Scientist: The target is a hemerythrin-like domain-containing protein from Micromonosporaceae, possibly just one domain of it: MNLPPLPPTGGETPGRSIVDLVNRQHRELLALLELDRSDDKVKSVIVAATSRHLCAEEQYLYPAIRAAVPGGEELADRELAEDQALLRLLGEEDLDSAAEAIRRHVAADAEELLPMLEQMVPPEDLIRLGNRMETAAEAAPTRPHPATPSTPPWNKVVDPLVGVVDKVRDVVTARTTYTRDL

The starting design is a 73-residue minibinder: SEEILRLISRALMEIYIFGGDNDEEAYEKVRSLVKEGKYKEAVEILKEAVKYAKPSVKEKAKKIIKKIEEKLQ

Backbone model:
Amino acid sequence: MNLPPLPPTGGETPGRSIVDLVNRQHRELLALLELDRSDDKVKSVIVAATSRHLCAEEQYLYPAIRAAVPGGEELADRELAEDQALLRLLGEEDLDSAAEAIRRHVAADAEELLPMLEQMVPPEDLIRLGNRMETAAEAAPTRPHPATPSTPPWNKVVDPLVGVVDKVRDVVTARTTYTRDL
Amino acid sequence: SEEILRLISRALMEIYIFGGDNDEEAYEKVRSLVKEGKYKEAVEILKEAVKYAKPSVKEKAKKIIKKIEEKLQ
């Protein structure tokens, strides 16, 4: 019987920094883009993984950028607009264009947002952000919903509700939504 | 000035990100006041917000706000 690790007491925060988590999610997305996109299971996993990732960043990464990074409001607004465009491409099933948008998204985070956040936010809080983002990603919608709120506070309420609806639809239609199931 | 800005950012994160406060107007007003250099007014909004903060973040947010007030003296 395996039990989850207990959280540390006192001055340590268990978990993974949001920087490390985002980079791991990006490596997953980029690996998915190397698979055969004519495969319906690959398509559905790209859509679901990207939807979860963007939802979680909108709830935790971009608000942290706004709060902590000089010039962060402009960076966050730009990336939110790019996320909406990417979600529309996913909804249209234009996965070749979506792949290019995903690569741009990965580069922007790696070159601008994540380094700036890491300079301004203490390591303990980066871990707290990562833990929240990981939970948000698991509860997130698995389908693109560009008309729902993309910023706090309402996205934190709406996204888990839509996520439940999407997951029920995924089960009923036997849709593959996790990389591990490919 | 740099330290005050960093502390205000940390208080915003505690109250609105980690504490989940839904008062978007207060959040944006704090950010606007900070851009205008009106730190004392921004702190007064933060002090009001922390009264309603979740227990999990309240003590840390209060300590941060107290540090900001000390720097403004």

How does it sit?

Colleague: Every structure and outcome here, whether gain, loss or no change, is computed rather than measured. The binder's first helix lays Met13, Ile17 and Phe18 on a largely helical patch that includes the target's Pro63, Ala64, Val121 and Leu129. Binder Glu14 and Lys60 form salt bridges with target Arg128 and Asp125, respectively, while the second helix faces target Arg66 and Glu73.

Scientist: Is changing binder Asn22 to His predicted to harm or help the complex?

Colleague: Neither; it is roughly neutral. Both side chains rest against the target's Pro153 from a binder loop, and the ring finds no new partner. The starting design remains the current lead.

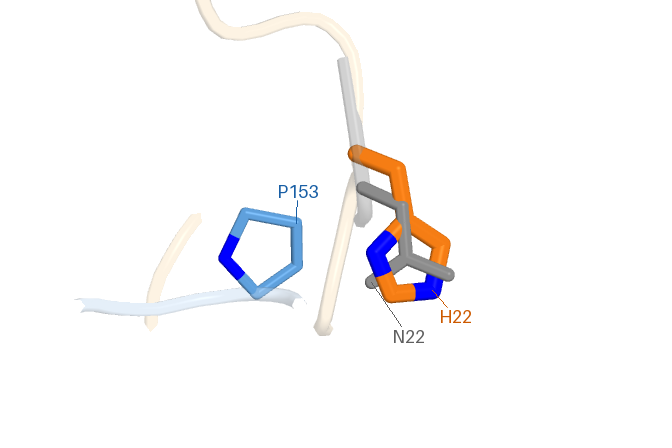
Asn22 to His beside target Pro153, with the old side chain gray, the new one orange and target residues blue. In every panel, a dashed line is a polar contact in that particular model; only those that persist from model to model count as bonds in the text.

Scientist: Briefly: Phe18 to Glu and predicted binding?

Colleague: It impairs it severely, so Phe stays. In the first helix, Phe18 lies against the target's Asp125, Arg128, Leu129 and Arg132, and its backbone hydrogen-bonds to Arg132. The mutant cannot be placed reliably. Nearby arginines might seem to invite an acid, but they probably serve here as nonpolar walls for the ring.

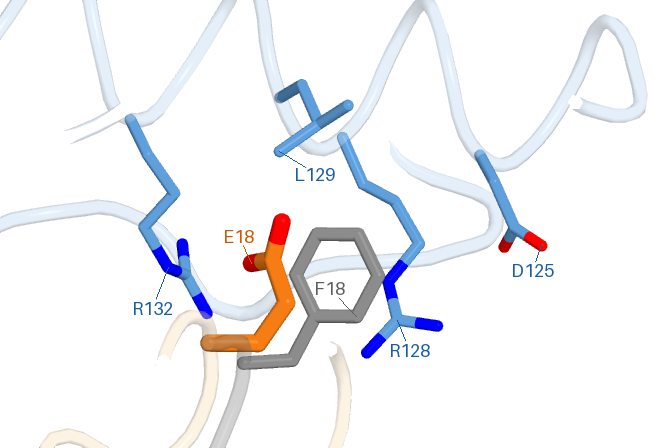
Phe18 to Glu, with target Asp125, Arg128, Leu129 and Arg132.

Scientist: True or false: Leu5 to Phe would cost the binder some predicted binding.

Colleague: False; it is predicted to gain binding. Leu5, early in the first helix, has no consistent partner, whereas Phe reaches the target's Ala68, Val69, Pro70 and Met120. The larger ring seems to cover nonpolar surface that leucine leaves unused. This mutant becomes the current lead.

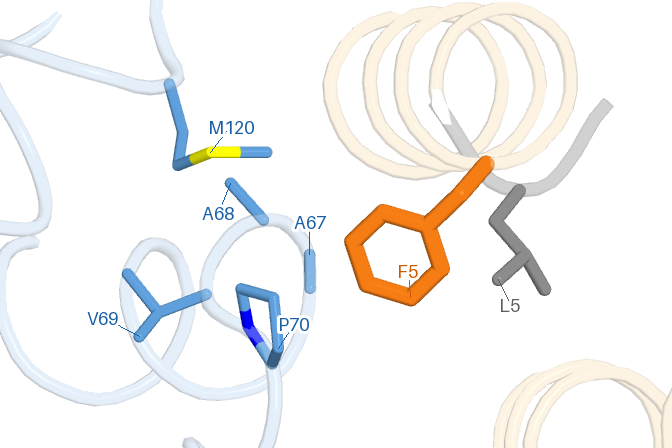
Leu5 to Phe, with target Ala67, Ala68, Val69, Pro70 and Met120.

Scientist: Should Phe18 to Val be considered a downgrade from the current lead?

Colleague: Yes, a large predicted downgrade, and we keep Phe. With the ring gone from its place against target Leu129 and the arginines, no dependable binding arrangement emerges. Valine is hydrophobic too, so this site apparently also needs reach or a broad, flat face.

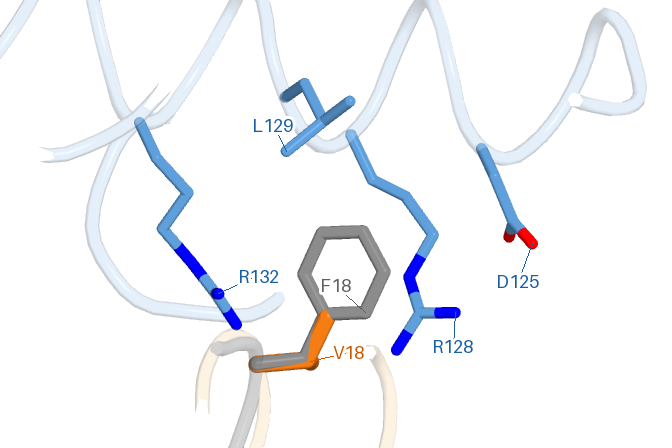
Phe18 to Val, overlaid on the earlier design's pose, with target Asp125, Arg128, Leu129 and Arg132.

Scientist: How does Tyr27 to Arg alter the way the binder recognises the target?

Colleague: Predicted recognition improves, and this becomes the current lead. Tyr27, in the second helix, only grazes the target's Pro63, Arg66 and Ala67, and Arg makes no lasting contact. The contacts don't explain the gain, though a positive charge may suit the region around target Glu73.

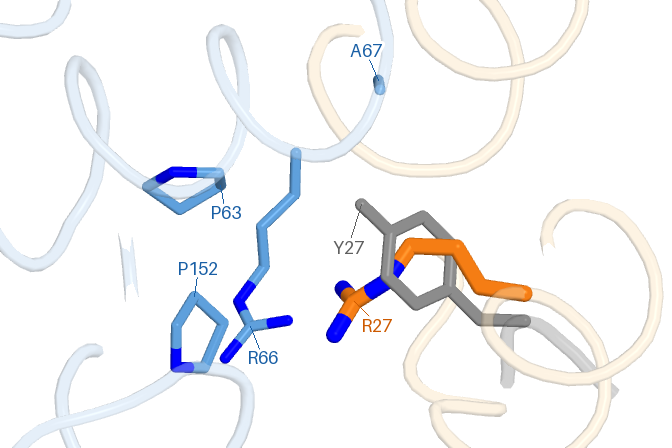
Tyr27 to Arg, with target Pro63, Arg66, Ala67 and Pro152.

Scientist: Is Val57 to Leu harmful or helpful?

Colleague: Harmful, by prediction, so Val stays. Either residue just brushes target Arg128 from a binder loop, but the mutant loses the salt bridge between binder Lys60 and target Asp125. The extra bulk may nudge that neighbouring lysine out of position.

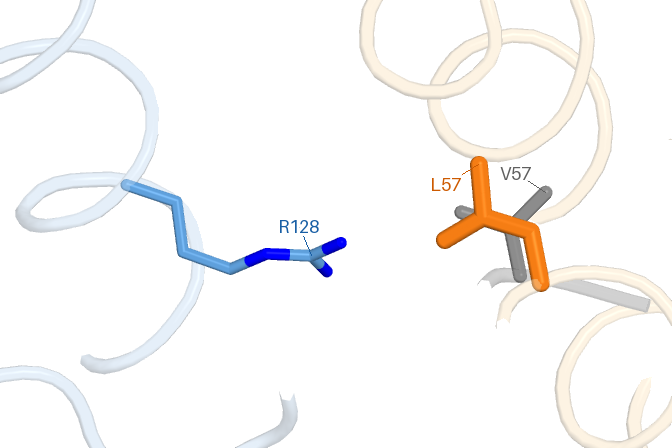
Val57 to Leu, with target Arg128.

Scientist: What about Glu14 to Asp and binding?

Colleague: It is predicted to impair it badly, and is dropped. Glu14, on the first helix, bridges to target Arg128 while sitting near the like-charged Asp125. Asp loses the bridge but keeps the unfavorable neighbour. Being a methylene shorter probably leaves it paying for the charge without the reward.

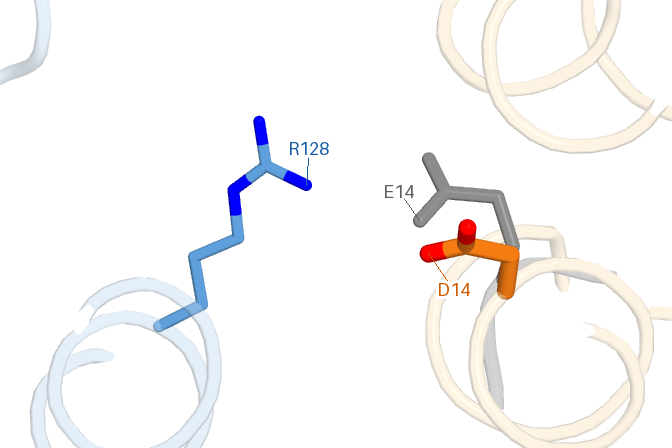
Glu14 to Asp, with target Arg128.

Scientist: True or false: Ile17 to Trp would cost some binding.

Colleague: True; the predicted loss is large, and Ile stays. Ile17 fits against the target's Pro63 and Ala64, while the Trp mutant has no trustworthy docked position. Those small residues lie close to the target's helix backbone, and there is probably too little room for an indole.

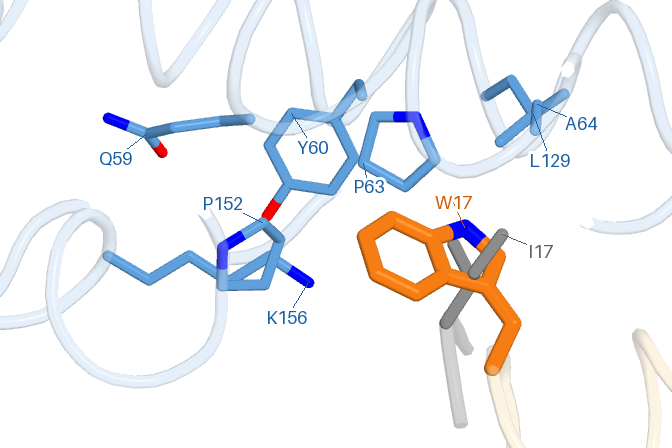
Ile17 to Trp, with target residues including Tyr60, Pro63, Ala64 and Leu129.

Scientist: Is Phe18 to Glu a downgrade now that the current lead carries Phe5 and Arg27?

Colleague: Yes, again a steep predicted downgrade, and it is set aside. Phe18 still lies against target Leu129 and its charged neighbours, and without it the placement is once more uncertain. The gains elsewhere apparently cannot replace this ring.

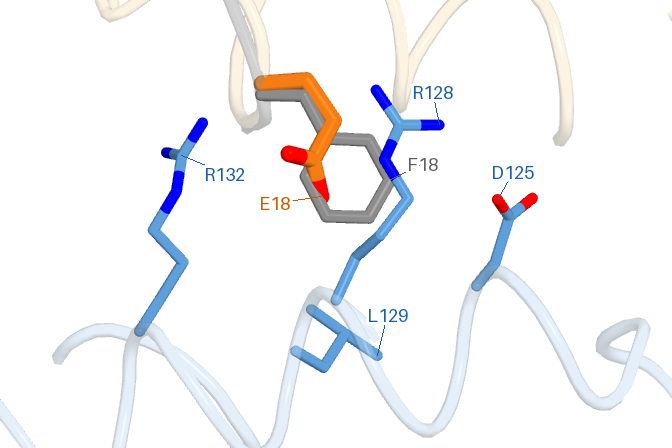
Phe18 to Glu, superimposed on the earlier design's pose, with target Asp125, Arg128, Leu129 and Arg132.

Scientist: How does Met13 to Thr affect recognition?

Colleague: Predicted recognition worsens sharply, so we keep Met. It extends from the first helix to the target's Val121 and Leu129, whereas Thr merely skims Ala67 and Ala68. A short, partly polar side chain probably leaves that hydrophobic spot unfilled.

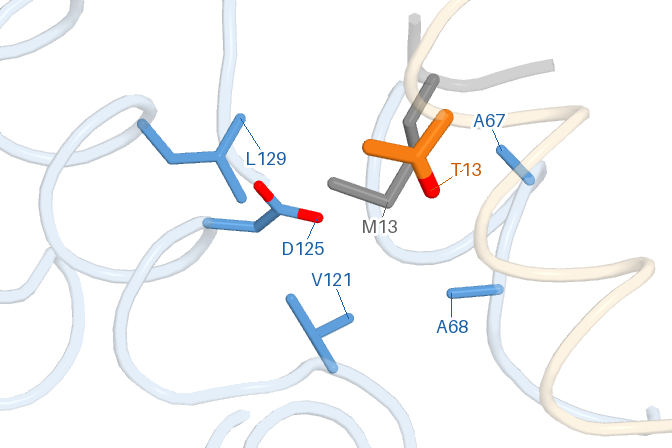
Met13 to Thr, with target Ala67, Ala68, Val121, Asp125 and Leu129.

Scientist: And is Met13 to Ile harmful or helpful?

Colleague: Harmful in the prediction, though less so than Thr, and Met stays. Ile keeps target Val121 but misses Leu129. Binder Phe18 also loses its contact with Asp125 and its backbone hydrogen bond to Arg132. Nonpolar character seems to recover part of the fit, with methionine's length and flexibility supplying the rest.

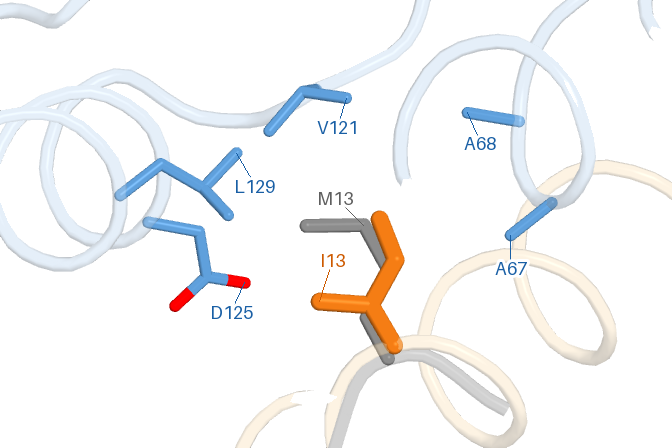
Met13 to Ile, with target Ala67, Ala68, Val121, Asp125 and Leu129.

Scientist: Briefly: Glu28 to Lys and binding?

Colleague: It improves predicted binding and becomes the current lead. Glu28 has only a glancing contact with target Arg66, while Lys lies against Glu73. Binder Arg27 now forms a salt bridge with Glu73, and binder Arg31 hydrogen-bonds to the backbone of target Ala67. Reversing the charge plausibly lets the second helix settle beside the target's acid.

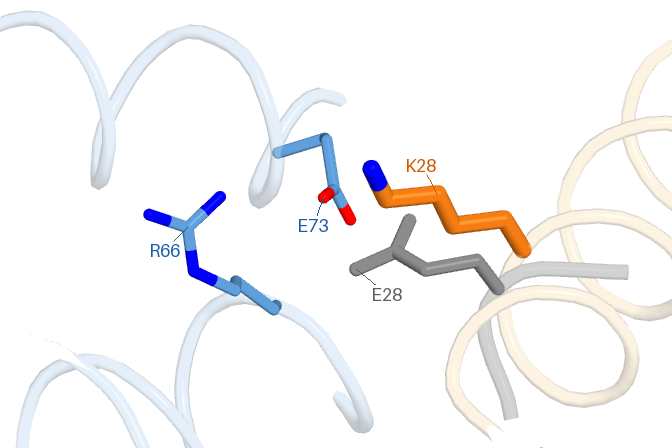
Glu28 to Lys, with target Arg66 and Glu73.

Scientist: True or false: Ile17 to Gln would cost binding.

Colleague: True, a great deal of predicted binding is lost, so Ile stays. It now covers the target's Pro63, Ala64 and Ala67. Gln instead touches Leu129 and hydrogen-bonds to the backbone of Tyr60, and binder Leu12 loses contact with Ala67. The new bond apparently cannot repay the loss of a compact nonpolar fit.

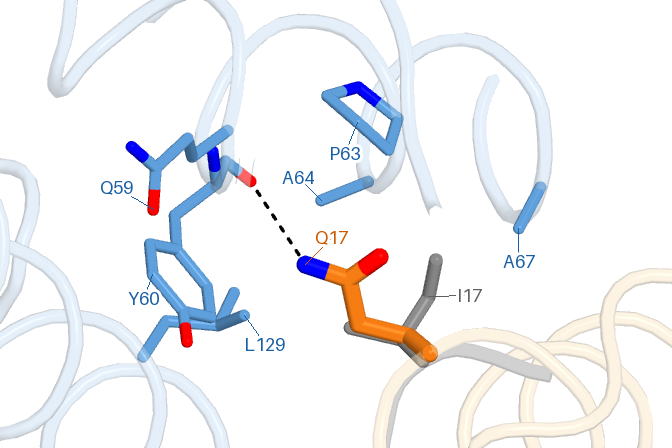
Ile17 to Gln, with target residues including Tyr60, Pro63, Ala64, Ala67 and Leu129.

Scientist: Would Asn22 to His be a downgrade from the current lead?

Colleague: No, it is predicted to be essentially a lateral move, as before. Either residue leans on target Pro153, so this loop contact seems indifferent to the swap. Asn stays.

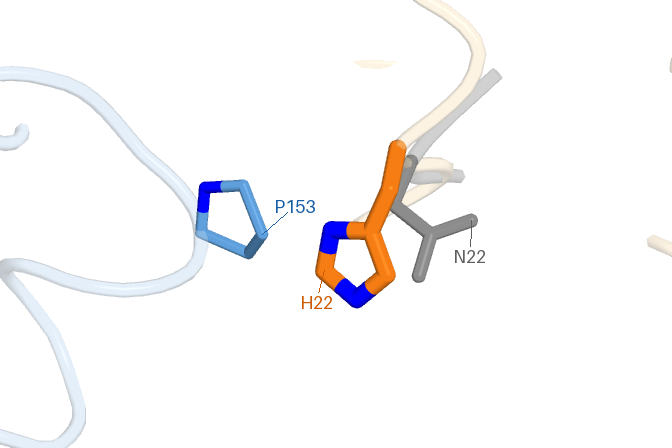
Asn22 to His, with target Pro153.

Scientist: How does Ser9 to Ala alter recognition?

Colleague: Predicted recognition is about the same, and Ser is kept. In the current lead, this first-helix serine touches target Ala68 and hydrogen-bonds to its backbone. Ala keeps only the packing, which suggests the bond adds little overall, perhaps because water serves that backbone equally well.

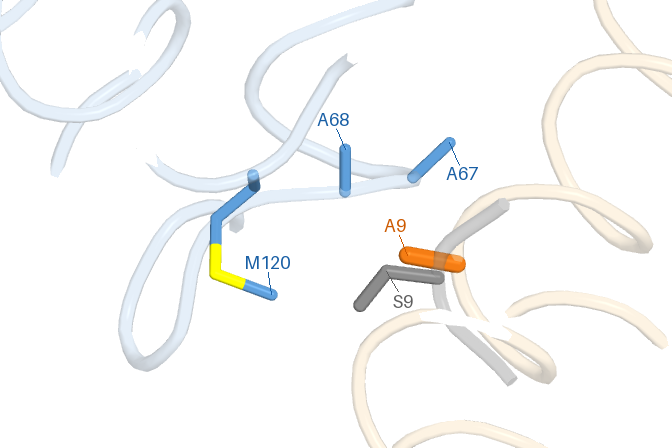
Ser9 to Ala, with target Ala67, Ala68 and Met120.

Scientist: Does Arg31 to Lys harm or help?

Colleague: Neither; the prediction is roughly neutral, so Arg remains. From the second helix, Arg31 hydrogen-bonds to the backbone of target Ala67. Lys does too, while also packing against it and bonding to the backbone of Val69. Either long, positive donor seems adequate.

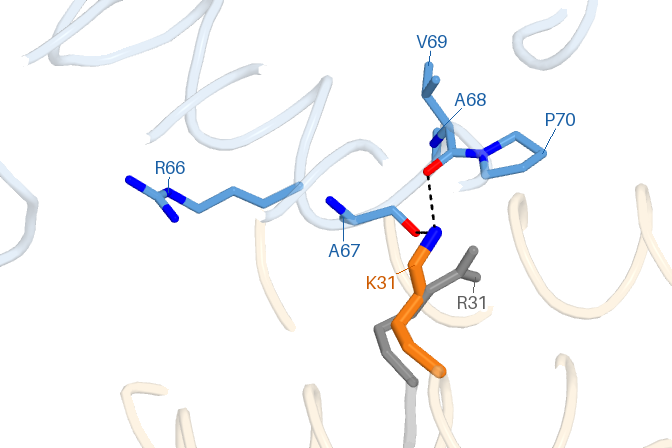
Arg31 to Lys, with target Arg66, Ala67, Ala68, Val69 and Pro70.

Scientist: Briefly: Val43 to Ala and binding?

Colleague: No real predicted effect, and Val stays. Neither residue engages the target consistently from its place in the third helix. Binder Arg27 picks up a contact with target Ala67, without evident benefit.

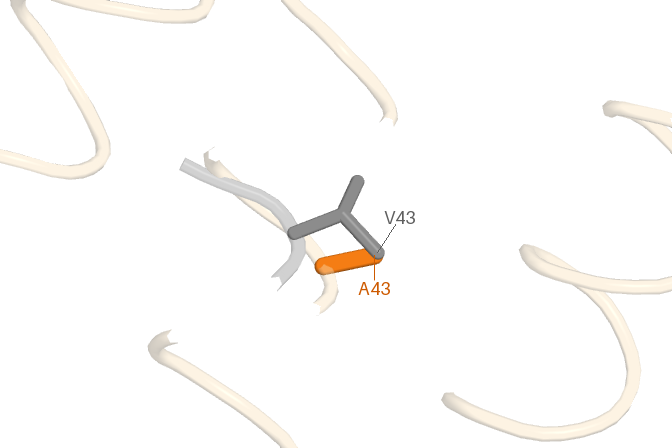
Val43 to Ala, with no target residue near enough to be drawn.

Scientist: True or false: Ile17 to Val would cost binding.

Colleague: False; predicted binding is retained, though with no gain Ile stays. Val holds on to target Pro63 while giving up Ala64 and Ala67. Set beside Trp and Gln, this suggests that being compact and nonpolar matters more here than making every contact.

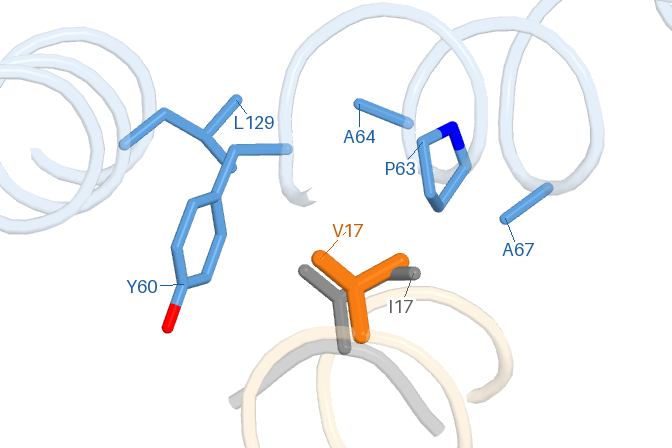
Ile17 to Val, with target Tyr60, Pro63, Ala64, Ala67 and Leu129.

Scientist: Which design comes out best overall?

Colleague: The one carrying Leu5 to Phe, Tyr27 to Arg and Glu28 to Lys. It is predicted to be far better than the start, with a confidently modelled interface.

Its sequence is: SEEIFRLISRALMEIYIFGGDNDEEARKKVRSLVKEGKYKEAVEILKEAVKYAKPSVKEKAKKIIKKIEEKLQ

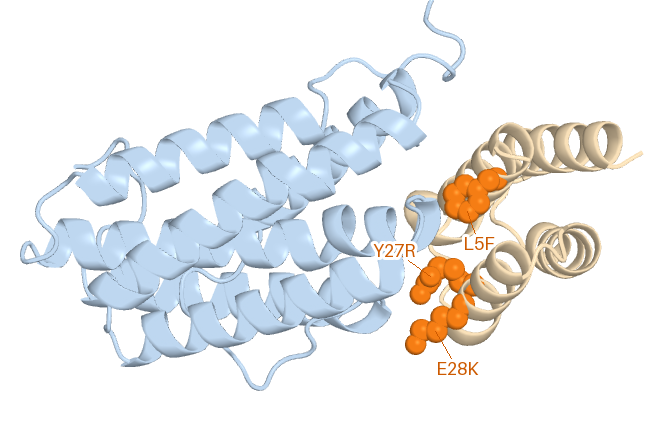
The whole final complex, with the target pale blue, the binder pale orange and the side chains that differ from the start as orange spheres.

Scientist: So what does this target want from a binder?

Colleague: The predictions favor a closely fitted nonpolar face on the first helix. That means Phe18 against target Leu129 and the flanking arginines, a long, flexible Met13 reaching Val121 and Leu129, and a compact Ile or Val at binder position 17 against Pro63. Phe5 extends that face to Pro70 and Met120.

Around it, they favor Glu14, long enough to reach target Arg128, an undisturbed bridge from binder Lys60 to target Asp125, and positive side chains at binder positions 27 and 28 near target Glu73. Binder positions 9, 22, 31 and 43 tolerate the swaps tried.

They argue against replacing the ring at 18 with a small or acidic residue, putting a short, branched one at 13, making 17 bulky or polar, shortening the acid at 14, or enlarging Val57 to Leu.